# Fitting a nanobody to the helix and strand of a HicA toxin

This site posed a problem of mixed chemistry. A helix displayed positive and negative charges close together, while nonpolar side chains and the backbone of a neighboring strand lay alongside. A binder had to pair the charges and cover the greasy surface without stranding its own polar groups. The target was a HicA family toxin from a type II toxin-antitoxin system of Betaproteobacteria, and the binder was a nanobody. Nothing was measured in the lab: all structures and outcomes were computed.

Target: MSKKDKLLLRLIGPPAPKDFPWSDLLTVMGHCGFVHRCSGGSHFTFEHHSGFRFTVSRTHPGGILKAYQVRDVLEALTMVGALNGEERNG

Starting nanobody: EVQLVESGGGLVQAGGSLRLSCAASGSTLSSYANRWYRQAPGKQRELVASIYGDGSIGYVDSVKGRFTISRDNAENTLYLQMNSLKPEDTAVYYCWDSPGDNPEIEYWGQGTQVTVSS

The two are predicted to dock like this:
Amino acid sequence: MSKKDKLLLRLIGPPAPKDFPWSDLLTVMGHCGFVHRCSGGSHFTFEHHSGFRFTVSRTHPGGILKAYQVRDVLEALTMVGALNGEERNG
Amino acid sequence: EVQLVESGGGLVQAGGSLRLSCAASGSTLSSYANRWYRQAPGKQRELVASIYGDGSIGYVDSVKGRFTISRDNAENTLYLQMNSLKPEDTAVYYCWDSPGDNPEIEYWGQGTQVTVSS
């Protein structure tokens, strides 16, 4: 199991992570088919190759994802079908 | 403070169309995110469509090309246009709002029943 696969499993849980670093999010989202762009140093737009996109704001460098950010990332992964694989546990 | 009231549900034959509305009061619909969810009998509530403050829109694969989410800021109303309805679209549809000034907060409507007969 790759580092990227382990990060994805940790992100999706259950339980939802309380200590998931921003840098690991960037790794996981790239693994799941998103590219990101940053404006203003803190606003990241993630765009999936299907055309779906959403925005998440980094609170500070090296920060930990807040609960609503985890919620929204998981919804985005669901929308693009990244959580429908064999590794997803409900 | 914020109240979301869905309308437009009903009984429709397969292949038909419905337009759901979600009127918001007590606050402006979000600069962060608005969504439609649905919950079929015996199933978990599932995301159907999202619209974000930057205009980005997403749909679950099962409704792509058939459903359209939109928001009218002047009327403070979220819409879901549902075309080519199938019996598997039968569910209670819920409006959802997360405000930009406190995204931890989630507001839910009471739901509107959509029943698609074969």

Numbering runs sequentially along each chain, without an antibody scheme. The target's helix carried Tyr68, Arg71, Asp72, Glu75, Ala76 and Met79, and its strand ran from Phe52 to Thr55. The nanobody met them with its three loops, CDR1 to CDR3, and part of its framework. Each round changed the nanobody and compared it with the incumbent, the best design so far.

## Round 1: proline 103 to tryptophan, glutamate 106 to glutamine

In CDR3, Pro103 rested on target Tyr68 and made a backbone hydrogen bond to target Arg71, with which Glu106 formed a salt bridge. Predicted affinity was lower, and no reliable pose emerged. Neutral glutamine could not preserve the salt bridge, though tryptophan's bulk may also have mattered.

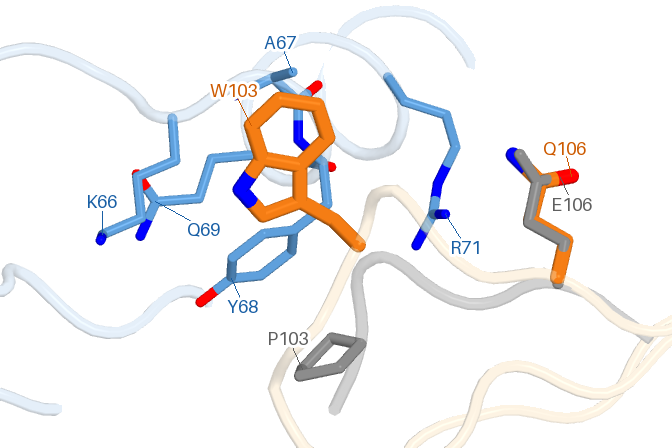
Proline 103 to tryptophan and glutamate 106 to glutamine near target Tyr68 and Arg71, with old side chains gray, new ones orange and target residues blue. These views use one predicted model apiece and draw its polar contacts as dashes; some don't hold up in repeat predictions, and the text doesn't count them.

## Round 2: serine 56 to arginine, isoleucine 57 to threonine, glutamate 106 to aspartate

In CDR2, Ser56 hydrogen-bonded to the backbone of target Arg53, and Ile57 grazed target Phe52. Glu106 paired with target Arg71. The combination was computed to be unfavorable and left the placement uncertain. Arginine beside arginine could have been repulsive, and the shorter aspartate may have fallen short of its partner.

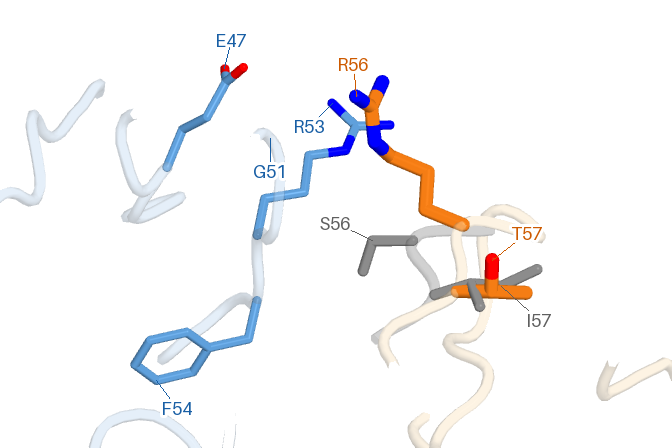
Serine 56 to arginine and isoleucine 57 to threonine near target Arg53 and Phe54.

## Round 3: tyrosine 32 to valine, serine 50 to alanine, serine 98 to histidine, proline 103 to isoleucine

Tyr32 in CDR1 hydrogen-bonded to target Asp72, and Ser50 in CDR2 brushed target Met79. Ser98 and Pro103 in CDR3 both bonded to target Arg71. This variant had lower predicted affinity and no dependable pose. Valine lacked tyrosine's hydroxyl, one plausible cost among four changes.

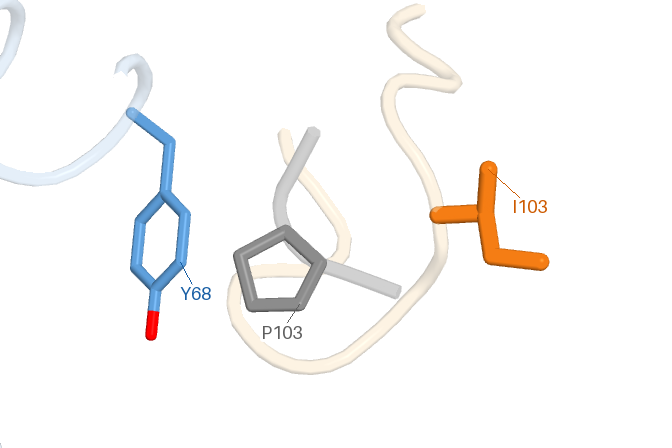
Proline 103 to isoleucine beside target Tyr68.

## Round 4: tyrosine 32 to asparagine, serine 98 to aspartate, proline 103 to leucine

The original residues held the target helix at Asp72, Arg71 and Tyr68, respectively. Replacing them was computed to be unfavorable, with the binding geometry unresolved. Aspartate might have complemented target Arg71, but asparagine had less reach than tyrosine, and losing proline may have loosened the loop.

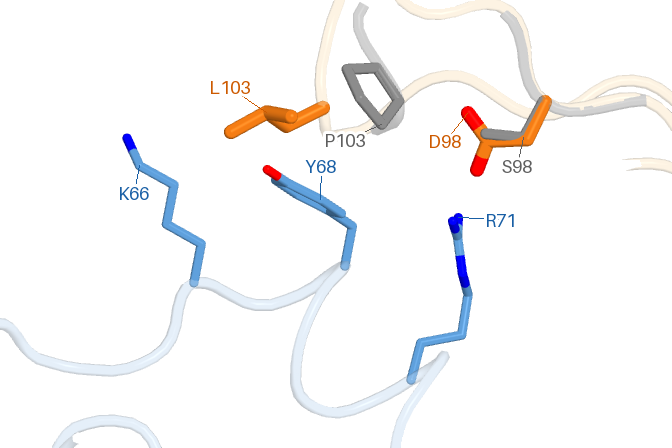
Proline 103 to leucine and serine 98 to aspartate near target Tyr68 and Arg71.

## Round 5: tyrosine 32 to arginine, tryptophan 96 to arginine, proline 103 to valine

Tyr32 contacted target Asp72, Trp96 in CDR3 lay against target Arg71, and Pro103 covered target Tyr68. Predicted affinity was lower, and the nanobody could not be placed with confidence. Three contacts with the helix were altered at once, so the cause remained unclear.

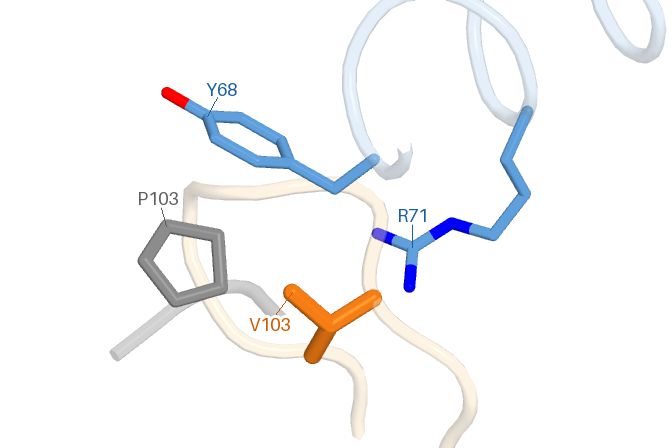
Proline 103 to valine near target Tyr68 and Arg71.

## Round 6: tyrosine 32 to arginine, tyrosine 52 to phenylalanine, isoleucine 57 to leucine

Tyr32 bonded to target Asp72, while in CDR2 Tyr52 leaned on target Phe54 and Ile57 skimmed target Phe52. The set was computed to be unfavorable and gave no trustworthy pose. Every replacement of Tyr32 had now accompanied a loss, suggesting that its ring and hydroxyl mattered, although it was never changed alone.

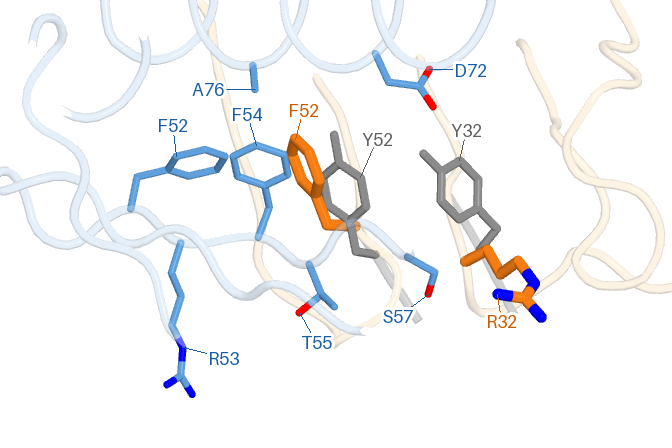
Tyrosine 52 to phenylalanine and tyrosine 32 to arginine near target Phe54 and Asp72.

## Round 7: glycine 58 to asparagine, glutamate 106 to aspartate

Gly58 in CDR2 lay just within reach of target Phe52 and Met79, and Glu106 bridged to target Arg71. Predicted affinity was lower, with no settled pose. A side chain at 58 may have crowded the nonpolar patch, or the shortened acid may have weakened the bridge.

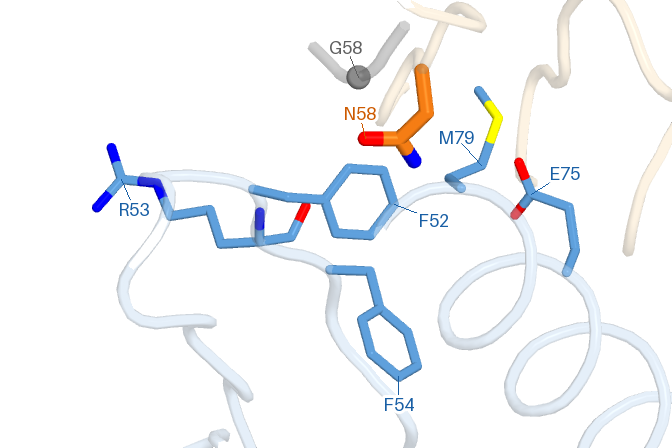
Glycine 58 to asparagine near target Phe52 and Met79.

## Round 8: proline 103 to lysine, glutamate 104 to aspartate

Both CDR3 residues packed against target Tyr68, and Pro103 also bonded to target Arg71. Predicted affinity was higher, and this pair entered the incumbent.

Lys103 kept both of proline's contacts, plausibly because lysine's hydrocarbon stem could lie on a ring and the hydrogen bond needed only backbone. Asp104 exchanged packing for a hydrogen bond to the backbone of target Tyr68. That bond may have anchored the loop, but neither change was tested separately.

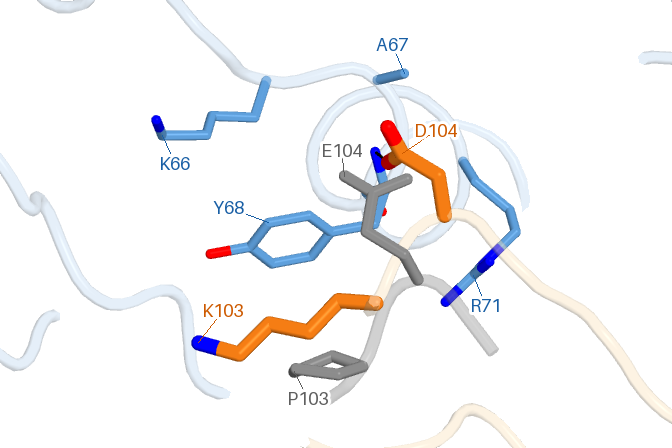
Proline 103 to lysine and glutamate 104 to aspartate near target Ala67, Tyr68 and Arg71.

## Round 9: tyrosine 52 to phenylalanine, serine 56 to tyrosine, tyrosine 59 to proline

In the new incumbent's CDR2, Tyr52 rested on target Asp72, Ser56 grazed target Thr55, and Tyr59 brushed target Phe52 and Met79. The changes were computed to be strongly unfavorable, yielding no credible pose. Proline could have distorted the backbone, and a ring at 56 may have been too large.

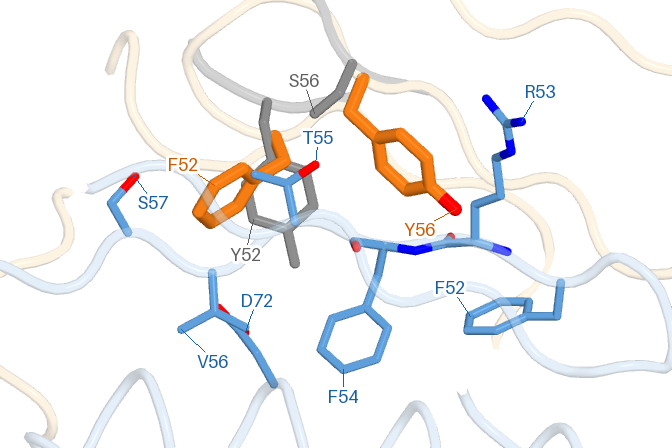
Tyrosine 52 to phenylalanine and serine 56 to tyrosine near target Phe54, Thr55 and Asp72.

## Round 10: serine 98 to tyrosine, lysine 103 to leucine, glutamate 106 to aspartate

All three residues engaged target Arg71, through two hydrogen bonds and a salt bridge, and Lys103 also covered target Tyr68. Predicted affinity was much lower, and the pose became uncertain. Disturbing several partners of one arginine together may have unseated CDR3.

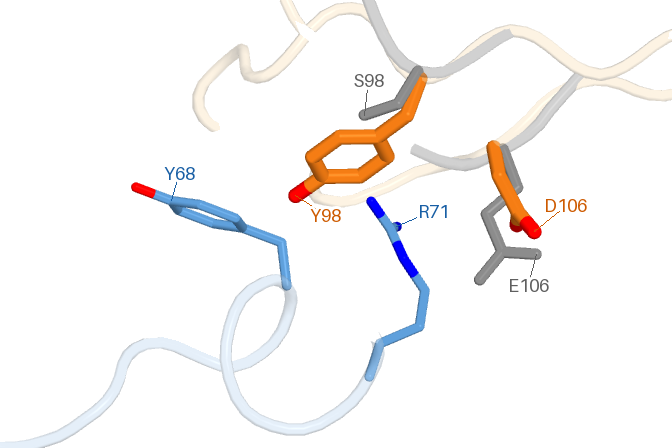
Serine 98 to tyrosine and glutamate 106 to aspartate near target Tyr68 and Arg71.

## Round 11: tyrosine 52 to lysine, glutamate 106 to aspartate

Tyr52 lay against target Asp72, and Glu106 paired with target Arg71. This pair was computed to be highly unfavorable, without a reliable arrangement of the chains. Lysine offered a complementary charge but gave up the ring. Aspartate at 106 had accompanied a loss every time, consistent with a need for glutamate's reach.

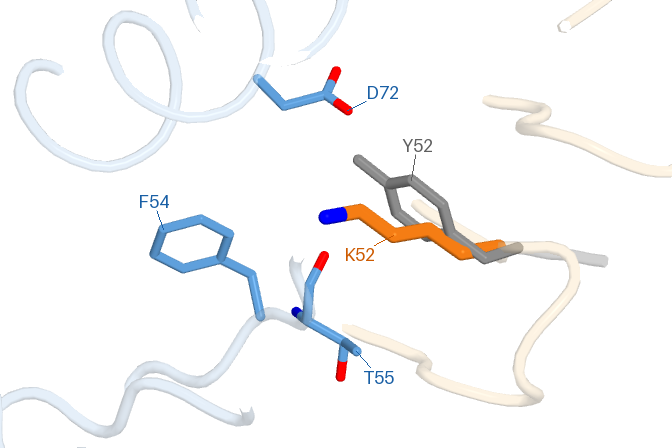
Tyrosine 52 to lysine near target Phe54, Thr55 and Asp72.

## Round 12: serine 31 to threonine, serine 50 to glycine, tyrosine 52 to phenylalanine

Ser31 in CDR1 and Ser50 had no steady target contact, while Tyr52 packed on target Asp72. Predicted affinity was much higher, and all three changes were carried forward.

The nanobody's Phe52 now nestled among target Phe52, Phe54, Asp72, Glu75, Ala76 and Met79. Gly50 just reached target Met79, and Thr31 made no lasting contact. Nearby, the nanobody's Asp54 and Ser56 gained hydrogen bonds to the backbone of target Thr55 and Arg53, respectively.

Removing the hydroxyl probably let the ring enter a largely nonpolar pocket, with glycine perhaps making room. Phenylalanine had also appeared in the losses of rounds 6 and 9, so its value seemed to depend on the accompanying changes.

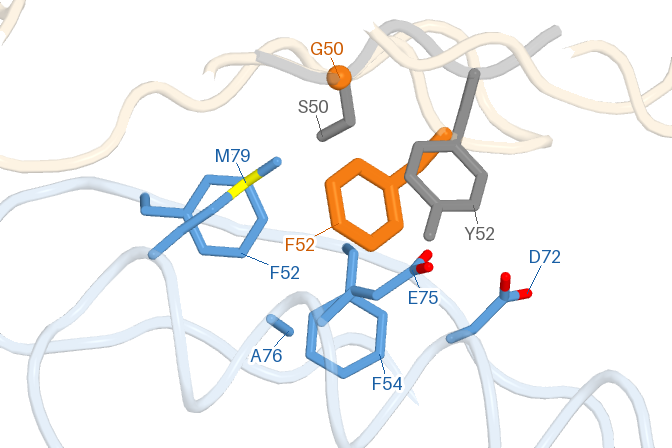
Tyrosine 52 to phenylalanine and serine 50 to glycine near target Phe52, Phe54, Ala76 and Met79.

## Round 13: glycine 58 to serine, tyrosine 59 to arginine

Both residues lightly touched target Met79, and Gly58 also grazed target Phe52. The variant had far lower predicted affinity and no convincing pose. As in round 7, position 58 may have lacked room for a side chain, though a new charge beside nonpolar surface could also have hurt.

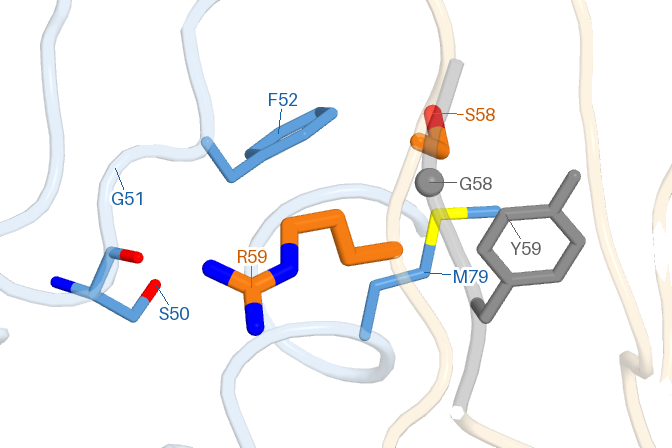
Glycine 58 to serine and tyrosine 59 to arginine near target Phe52 and Met79.

## Round 14: glycine 53 to serine, tryptophan 96 to arginine, serine 98 to valine, proline 99 to aspartate

Gly53 in CDR2 and Pro99 in CDR3 had no steady target contact. Trp96 packed against target Arg71, and Ser98 hydrogen-bonded to it. The four changes were computed to be favorable and joined the incumbent.

Arg96 formed a salt bridge with target Glu75, despite sitting near the like charge of target Arg71, and Glu106 regained packing on that arginine. Val98 lost the hydrogen bond, Ser53 only brushed target Thr55, and Asp99 stayed clear. The new bridge was a plausible source of the gain, but it was not isolated, and Arg96 had been part of round 5's loss.

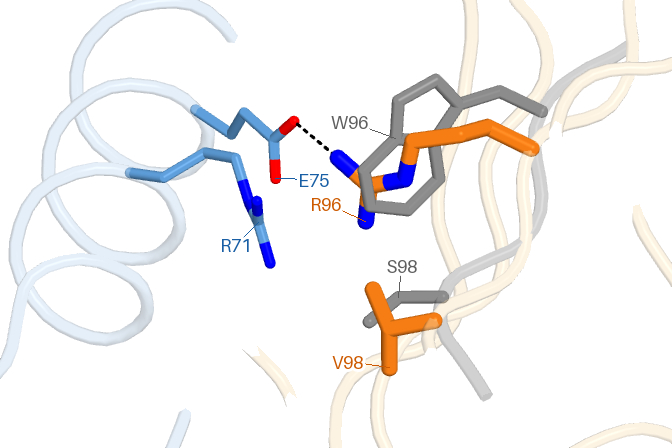
Tryptophan 96 to arginine and serine 98 to valine near target Arg71 and Glu75.

## Round 15: alanine 33 to tryptophan, tyrosine 59 to phenylalanine, aspartate 104 to serine

Ala33 in CDR1 grazed target Asp72, Tyr59 grazed target Met79, and Asp104 bonded to the backbone of target Tyr68. Predicted affinity was much lower.

Trp33 packed on target Phe54 and Asp72, and Phe59 kept its light touch, but Ser104 lost the hydrogen bond. The nanobody's Arg35, Leu47 and Phe52 lost packing on target Glu75, Thr78 and Ala76, respectively, although its Tyr37 gained some on Glu75. The large ring may have pried the nanobody away from the helix.

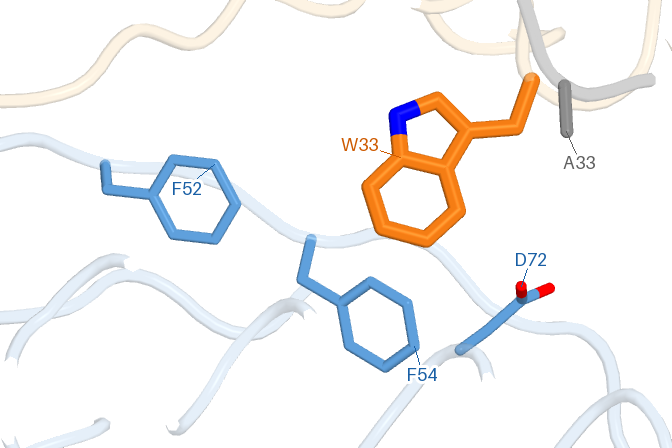
Alanine 33 to tryptophan near target Phe52, Phe54 and Asp72.

## Round 16: alanine 33 to histidine, glycine 50 to valine, serine 56 to aspartate, arginine 96 to glutamine

Ala33 and Gly50 skimmed target Asp72 and Met79, respectively. Ser56 bonded to the backbone of target Arg53, and Arg96 bridged to target Glu75. The result was computed to be strongly unfavorable, with no secure pose. Glutamine removed the bridging charge, and larger residues at 33 and 50 may have crowded the pocket.

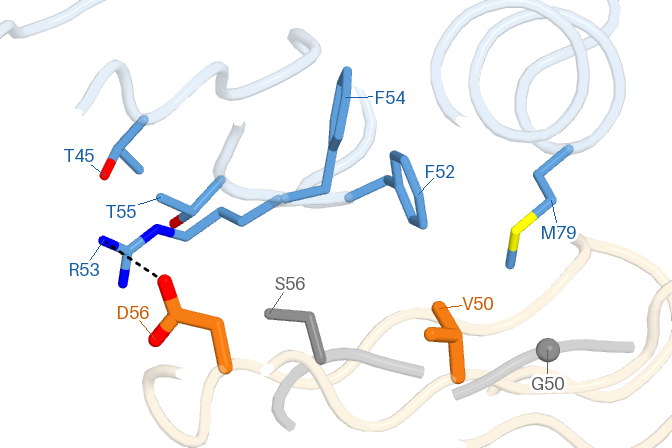
Serine 56 to aspartate and glycine 50 to valine near target Arg53, Phe54 and Met79.

## The resulting design and what the target wants

The best design came from round 14 and retained the changes from rounds 8 and 12. Its predicted affinity was much higher than the starting nanobody's, and its interface was modelled with confidence.

Final nanobody: EVQLVESGGGLVQAGGSLRLSCAASGSTLSTYANRWYRQAPGKQRELVAGIFSDGSIGYVDSVKGRFTISRDNAENTLYLQMNSLKPEDTAVYYCRDVDGDNKDIEYWGQGTQVTVSS

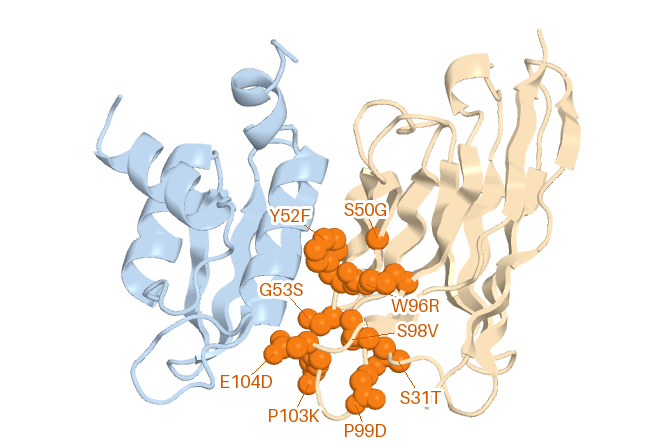
The whole final complex, with the target pale blue, the nanobody pale orange and side chains that differ from the start as orange spheres.

Along the target helix, the predictions favored long, complementary charges from the nanobody: Glu106 for target Arg71, Arg35 for target Asp72 and Glu75, and Arg96 for target Glu75. Tyr32 and framework Tyr37 added hydrogen bonds to those two acids, respectively. At target Tyr68, Lys103 supplied packing and Asp104 a bond to the backbone.

Between helix and strand, they favored a nonpolar ring at nanobody position 52, with framework Leu47 covering target Thr78 and Met79. Along the strand, the nanobody's short, polar Asp54 and Ser56 bonded to the target's backbone.

Although every change was tested in combination, the predictions argued against enlarging nanobody positions 33, 50, 56 or 58, replacing Tyr32, putting a large hydrophobic residue at 103, or shortening or neutralizing Glu106.